# Shaping a nanobody to the surface of a histidine kinase

The binder covers a patch of loops and strands, with a little helix, where methionines and aromatic rings lie among polar and charged groups. This surface belongs to a histidine kinase from Pseudoduganella aquatica, and the sequence may represent just one domain.

Target: MNKNFLAGIVGIFICGGLHAAEHGTEKEAEDLVAKTIAQMKAEGQDKVLAQINSRAAGTELKDLFVFVYDYGGTMLAMGPNKKMVGKNLIDMKDVDGTPLAKGMIDMVKAKGKGWYGPYKFSNPQTSSYEYKKAYCQQAVGETLACVGVYLGDKRPK

Starting nanobody: EVQLVESGGGLVQAGGSLRLFCAASGFTVSTSFMAWLRQAPGKRREWVALIMQFDYTNYADSVKDRFTISRDNAKNTVSLQMNSLKPEDTAIYFCARPEKGGRELWGQGTQVTVSS

Folding the sequences together gives this model.
Amino acid sequence: MNKNFLAGIVGIFICGGLHAAEHGTEKEAEDLVAKTIAQMKAEGQDKVLAQINSRAAGTELKDLFVFVYDYGGTMLAMGPNKKMVGKNLIDMKDVDGTPLAKGMIDMVKAKGKGWYGPYKFSNPQTSSYEYKKAYCQQAVGETLACVGVYLGDKRPK
Amino acid sequence: EVQLVESGGGLVQAGGSLRLFCAASGFTVSTSFMAWLRQAPGKRREWVALIMQFDYTNYADSVKDRFTISRDNAKNTVSLQMNSLKPEDTAIYFCARPEKGGRELWGQGTQVTVSS
Repeated sequence: MNKNFLAGIVGIFICGGLHAAEHGTEKEAEDLVAKTIAQMKAEGQDKVLAQINSRAAGTELKDLFVFVYDYGGTMLAMGPNKKMVGKNLIDMKDVDGTPLAKGMIDMVKAKGKGWYGPYKFSNPQTSSYEYKKAYCQQAVGETLACVGVYLGDKRPK
Repeated sequence: EVQLVESGGGLVQAGGSLRLFCAASGFTVSTSFMAWLRQAPGKRREWVALIMQFDYTNYADSVKDRFTISRDNAKNTVSLQMNSLKPEDTAIYFCARPEKGGRELWGQGTQVTVSS
């Protein structure tokens, strides 16, 4: 048996020490949103949307990722789940009935930027159903960029 | 009465595929949040796949790109296509309807065993 276990062993060995994801902080989420918007203004929105959708370096940090809606509720970018790009999600709600896209968009329209939540969402890294909040800010034109932060499995006060 | 009944579990070799089915009665799957969860011996129950409104899907990182959740509205069923199965996928798999307030409606579960 010469076409043996070496490739499998190497894969297991390399991955073993880094599986536990760190949660990103609220400050890190705010900074990532601000950085992304600055890049959109400097380099063009379409280029930055493509970078987010390809999961390019700098578009994610720990368990944080950027997602972008237009004000109509169409998902413009979401690297971890790019199958949703182009779908209108304006009416989507969490399991408790809390609006997701609509709530974020309404907040940005009213305030320009801020935190929206809590809402309930599945965490693909922990395989658990957790509370989130998202920092969102108006980006270029009638769009918003957001980063969500997981808060754990208990409703925050 | 509301029920969920899982089927399609069994023994399969590593690298193989299985398709699980969840038959729902007493409610319509097309408008519900539906999930597949699994519990391995000595481990916590964990979700692996979720389908929300507007066919928004989400997967645990451990199964992403190998598992596909879908629903068949005509048959009122939810399914889980599991490809490239690994021994660590061995578990009891449950169909669930997550509900507000943290409640979940569960099925009885179906055993999946992946041998090397």

Every complex here is a computer model, and every binding outcome is a prediction drawn from such models. Numbering is sequential along each chain rather than by an antibody scheme, and residues are the binder's unless marked as the target's. Each step makes its swaps in the running best, initially the starting nanobody, and is compared with it.

## The CDR2 and CDR3 contacts

What does F54→W / K100→Y do?

Result: The variant scores far below the starting design. In that design, F54 rests against target D91 and M92, and K100 against target D96. The variant has no reliable pose, so larger rings and the lost positive charge are only possible causes.

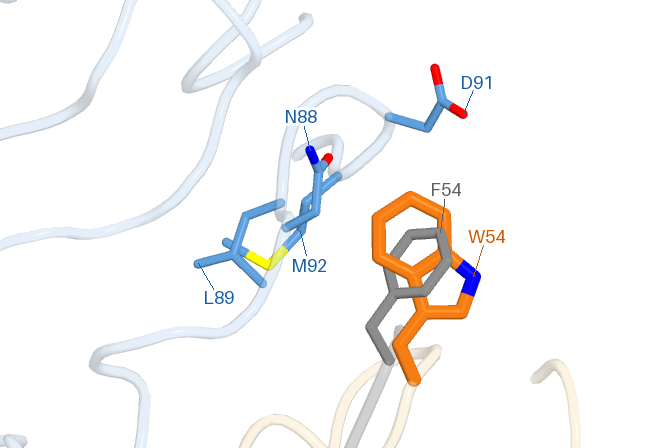
F54→W, laid onto the earlier pose near target L89, D91 and M92, with the old side chain gray, the new one orange and target residues blue. Throughout, dashed lines are the polar contacts of just the one model drawn; the text follows the consensus of the predictions, so the two can differ.

How does L50→I / K100→R fare?

Result: The pair is predicted to be neutral and is not kept. R100 preserves the positive charge and the contact with target D96. I50 settles against target Y129, which leucine only grazes, but Y56 loses target L89. These small gains and losses may cancel.

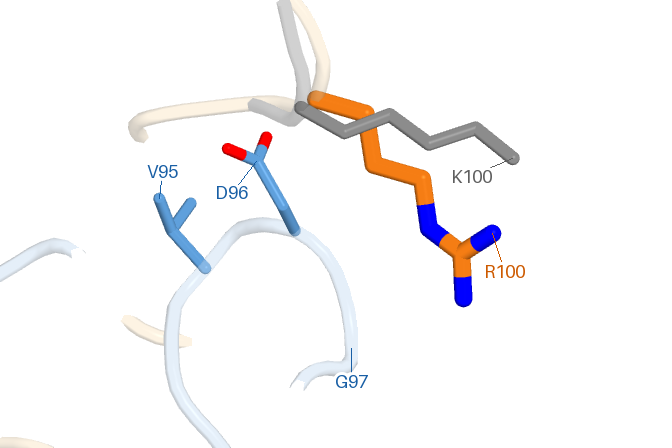
K100→R beside target V95, D96 and G97.

What comes of Q53→I / D55→Y / Y56→F?

Result: Predicted affinity falls sharply, and the binder cannot be placed with confidence. Isoleucine's side chain cannot make Q53's hydrogen bond to the target K93 backbone. Tyrosine adds bulk where D55 skims target M84, and phenylalanine removes a hydroxyl beside the target's methionines. Their effects cannot be separated.

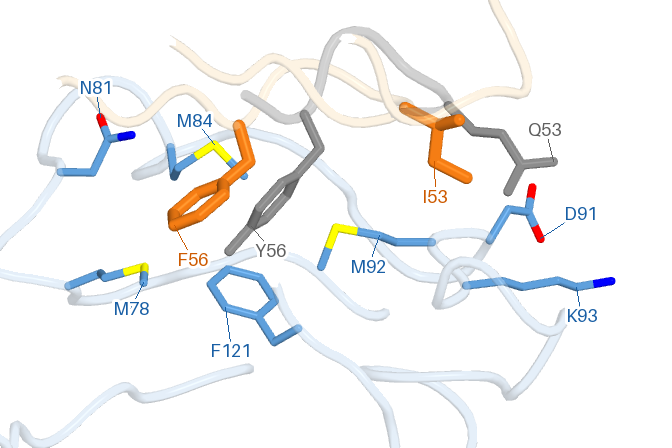
Y56→F and Q53→I near target M78, M84, M92, K93 and F121.

What happens with Y56→R / N58→F?

Result: The variant underperforms badly in silico, with no dependable pose. Y56 normally nestles among target M78, M84, L89, M92 and F121, a greasy setting that probably suits arginine poorly. Phenylalanine also cannot reproduce N58's hydrogen bond to target S122.

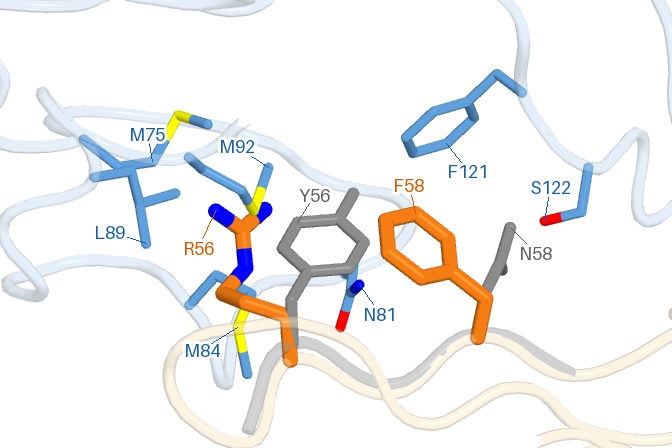
Y56→R and N58→F, laid onto the earlier pose near target M84, M92, F121 and S122.

What is the effect of L50→Y / D55→S / P98→R?

Result: The set is predicted to be strongly deleterious. The original residues make only glancing contacts: L50 with target S122 and Y129, D55 with target M84, and P98 with target V95. The variant's placement is uncertain, and the contacts do not explain the drop.

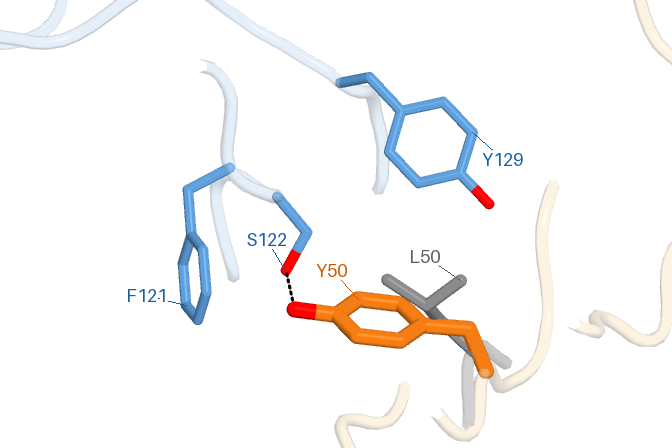
L50→Y beside target F121, S122 and Y129.

How does N58→Q / G102→A compare?

Result: It scores below the running best. The longer Q58 keeps the hydrogen bond to target S122 and reaches target F121, while A102 loses glycine's faint contact with target K120. Elsewhere, E46 lets go of target S127, and K100 approaches the like-charged target K120. Either shift could contribute.

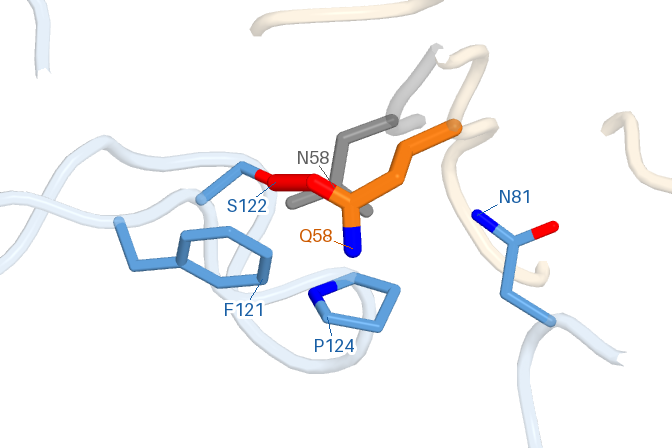
N58→Q among target N81, F121, S122 and P124.

## CDR1 and the neighboring loops

What follows from F33→T / T57→V?

Result: Predicted affinity rises, and this becomes the running best. The binder shifts, with the smaller T33 meeting target Y129 where F33 meets target D94 and V95. V57 retains the hydrogen bond to target N81, which uses the binder's backbone and needs no threonine hydroxyl. E46 loses target S127, but A49 gains a backbone hydrogen bond to it, and W47 reaches target Y129. The new seating may explain the gain, though neither swap is isolated.

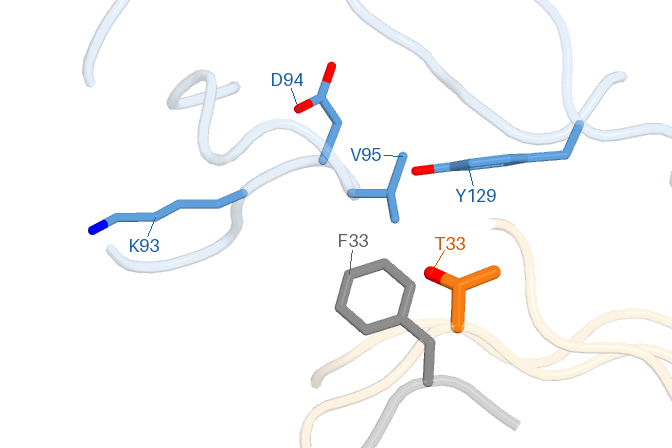
F33→T near target D94, V95 and Y129.

What do L50→R / G101→L / G102→A bring?

Result: The variant scores far below the new running best and yields no trustworthy pose. Arginine puts a charge where L50 lies against target S127 and Y129. Replacing both glycines may also restrict CDR3, where G101's backbone hydrogen-bonds to target D96.

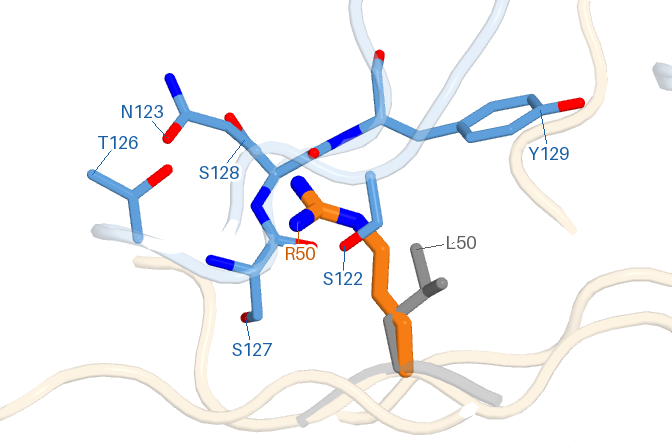
L50→R, laid onto the earlier pose near target S122, S127 and Y129.

How does the model treat L50→Q / Y56→R / Y59→F?

Result: Predicted affinity drops steeply, and no clear pose emerges. Y59 only brushes target P124 through S127, whereas L50 meets target Y129 and Y56 meets the methionine patch. Both variants with R56 fare badly, consistent with that patch disfavoring charge, although other swaps accompany it each time.

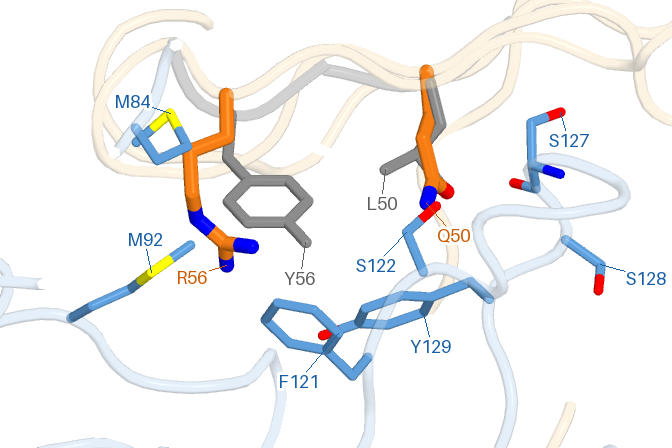
Y56→R and L50→Q, laid onto the earlier pose near target M84, M92, F121 and Y129.

What does T33→I / Y56→F change?

Result: The variant outperforms the running best in silico and replaces it. I33 holds target Y129 and also reaches target V95, nonpolar neighbors that plausibly suit isoleucine. F56 keeps tyrosine's contacts with target M78, N81, M84, M92 and F121, so the hydroxyl appears dispensable. This hints that Q53→I or D55→Y drives the earlier drop involving F56, although the background differs.

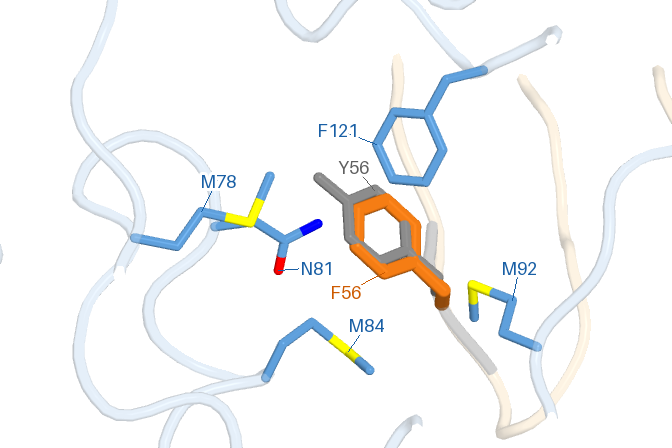
Y56→F among target M78, N81, M84, M92 and F121.

## CDR2 between the methionines and the strand

Where does M52→F / D55→G lead?

Result: The pair is predicted to be strongly deleterious. F52 still touches target M92 and F121, and G55 remains peripheral, near target M84. However, I33 loses target Y129, A49 loses its hydrogen bond to target S127, and Q53 leaves target M92. A rigid ring replacing flexible methionine, or a looser loop, may disturb the fit.

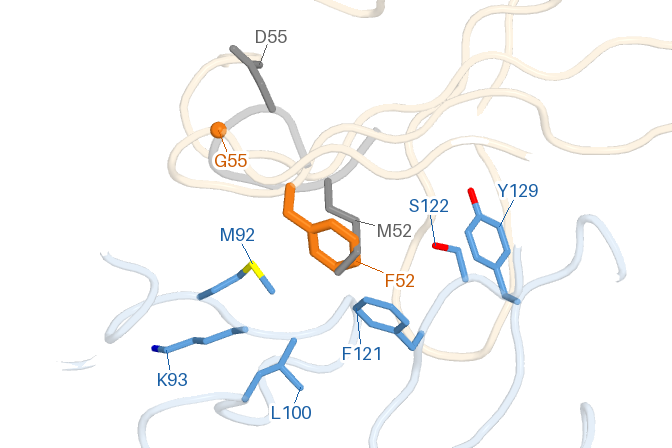
M52→F and D55→G, with target M92, K93, F121 and Y129.

What about N58→S / G102→R?

Result: The variant underperforms in silico. In the running best, N58 hydrogen-bonds to both target N81 and S122. The shorter S58 keeps S122, loses N81 and bonds to the target Y129 backbone, while R102 finds no lasting partner. The binder moves, and I33 and W47 both leave target Y129, which may outweigh serine's new contacts.

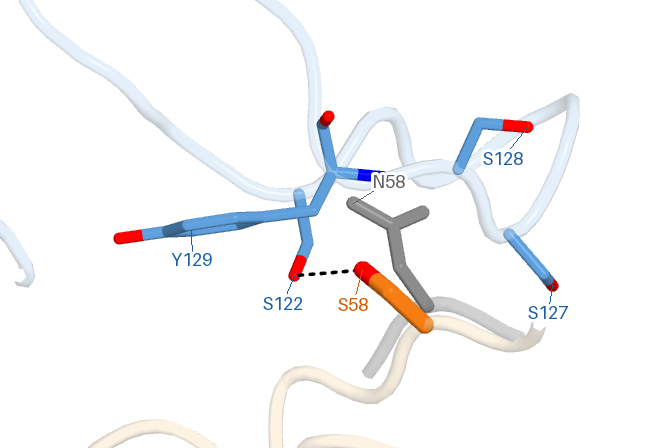
N58→S, with the old binder laid onto the new pose near target S122, S127, S128 and Y129.

How do L50→N / Q53→L / Y59→S perform?

Result: They score far below the running best, with no convincing pose. Asparagine offers less nonpolar surface to target Y129, leucine lacks the amide that bonds to the target K93 backbone, and serine removes a ring near target P124. Any of these could matter.

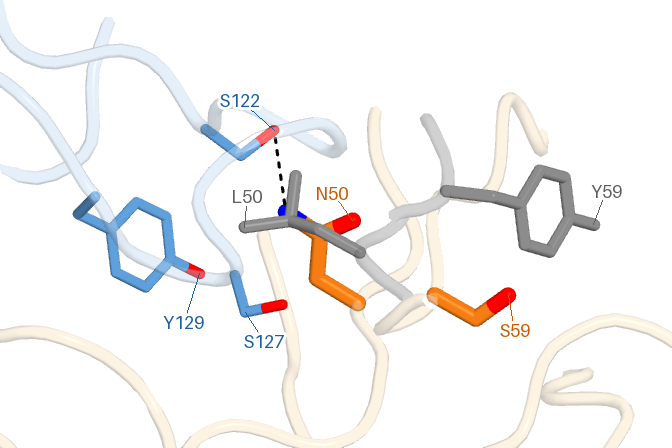
L50→N and Y59→S, with target S122, S127 and Y129.

What is the outcome of F54→Y / Y59→H / G101→D?

Result: The set is predicted to be beneficial, and all three swaps carry forward. Y54 keeps the backbone hydrogen bond to target K87 and the contacts with target L89 and M92, but loses target D91. H59 stays marginal. D101 retains the backbone hydrogen bond to target D96 while bringing a like charge close to it, normally a penalty. The contacts do not explain the gain.

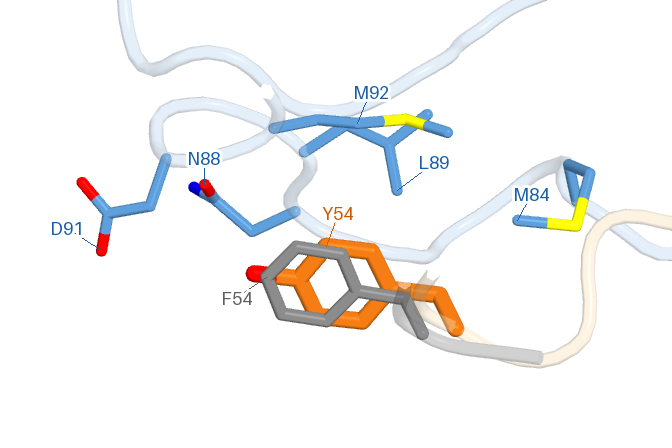
F54→Y beside target L89, D91 and M92.

What difference does L50→W / Y54→L make?

Result: Predicted affinity falls. L54 keeps target K87 and L89 but loses target M92, which both phenylalanine and tyrosine reach. W50 stays on target Y129 and trades target S127 for S122. Its bulk may unseat neighbors, since I33 leaves target Y129 and A49 loses its bond to target S127.

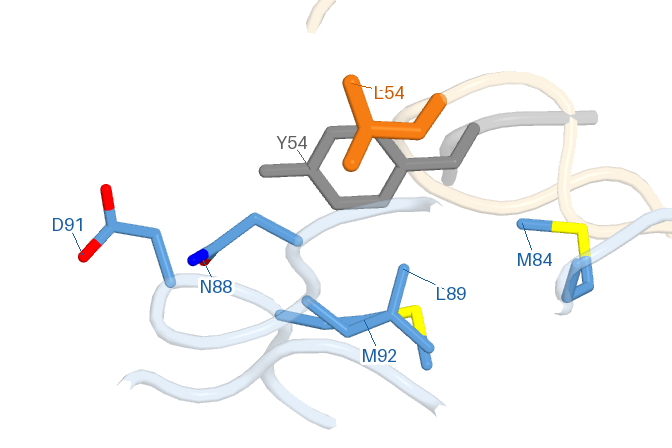
Y54→L beside target L89, D91 and M92.

What results from L50→G / F56→I?

Result: The variant underperforms by a wide margin in silico, and its position is unresolved. Glycine removes the side chain facing target S127 and Y129. Isoleucine is nonpolar but may not cover the target's methionines and F121 as a flat ring does.

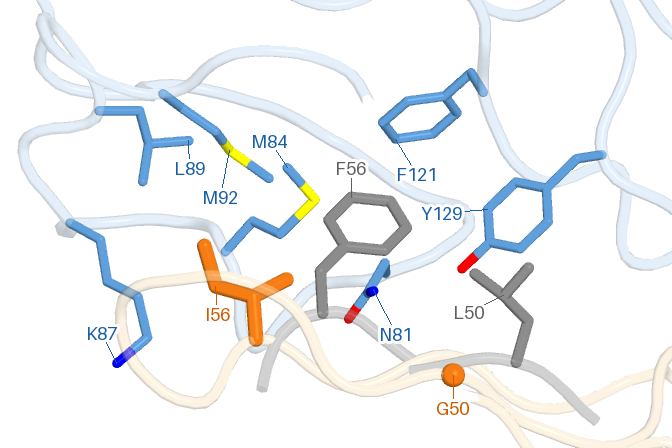
F56→I and L50→G, with target M84, M92, F121 and Y129.

How does M52→R / Y54→H / N58→K score?

Result: It lands far below the running best, without a credible pose. Arginine brings charge to M52's site against target M92 and F121, and histidine offers a smaller, more polar ring to target L89. Lysine probably cannot copy N58's bridge between target N81 and S122.

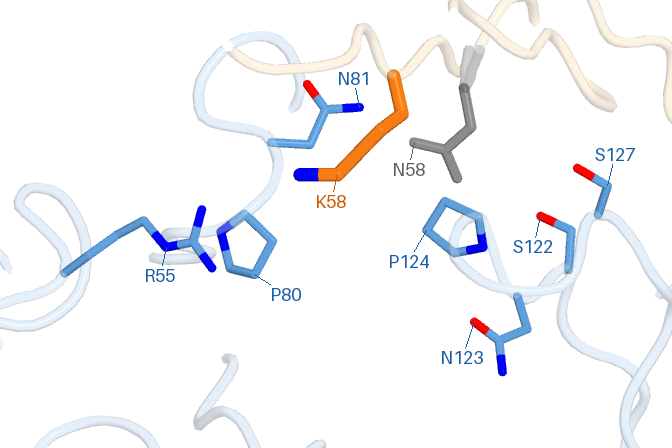
N58→K near target R55, N81, S122 and P124.

## CDR1 and the edge of CDR2

What does I33→N / D55→Y do?

Result: Predicted affinity falls a long way, and the model finds no secure placement. Asparagine puts an amide where I33 leans on target Y129. Polarity alone is an incomplete explanation, since threonine is tolerated there. Tyrosine again adds bulk near target M84, so D55→Y may share the blame.

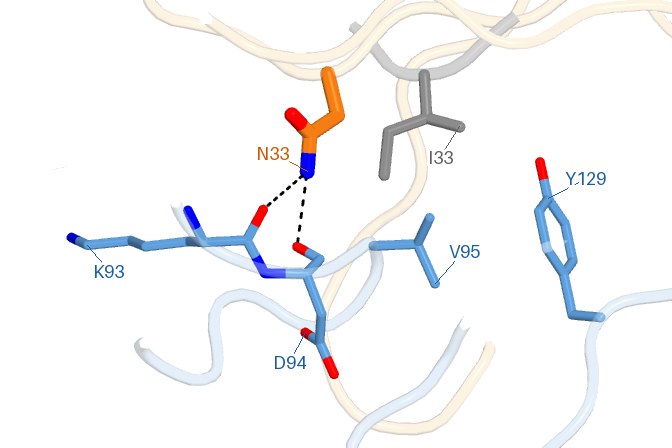
I33→N near target D94, V95 and Y129.

## What this surface favors

The overall best carries F33→I / F54→Y / Y56→F / T57→V / Y59→H / G101→D. It scores far above the starting nanobody in silico, with a confidently modeled interface.

Final nanobody: EVQLVESGGGLVQAGGSLRLFCAASGFTVSTSIMAWLRQAPGKRREWVALIMQYDFVNHADSVKDRFTISRDNAKNTVSLQMNSLKPEDTAIYFCARPEKDGRELWGQGTQVTVSS

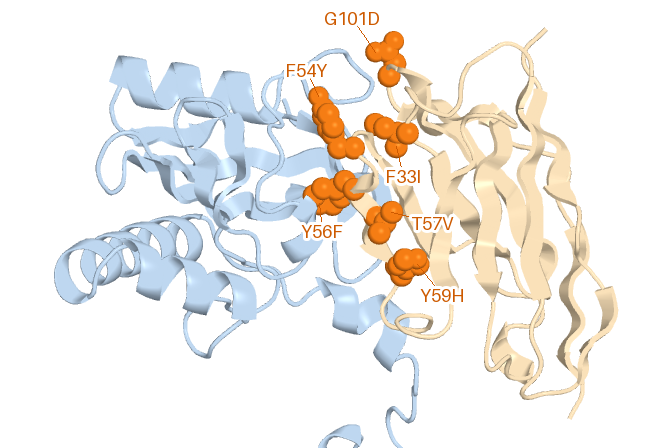
The final complex, with the target pale blue, the binder pale orange and side chains that differ from the start as orange spheres.

The predictions favor nonpolar cover for two areas. Around the target's methionines and F121, they favor flexible M52, an aromatic ring at 54 and phenylalanine at 56. At target Y129, they favor medium-sized aliphatic side chains at 33 and 50, alongside W47 and P98. Several lower-scoring variants lose the contact between I33 and target Y129.

Polar links complete the modeled interface. Q53's amide reaches the target K93 backbone, and N58's bridges target N81 and S122. The backbones of A49, Y54, V57, D61 and D101 bond to target S127, K87, N81, Q125 and D96, respectively.

The predictions argue against positive charge at 50, 52, 56 or 58, against a ring, a polar group or glycine at 50, and against losing the amide at 53 or the ring at 56. Every variant replacing D55 or G102 also scores lower, despite their slight contacts. Because swaps always come in groups, these preferences are inferences from combinations.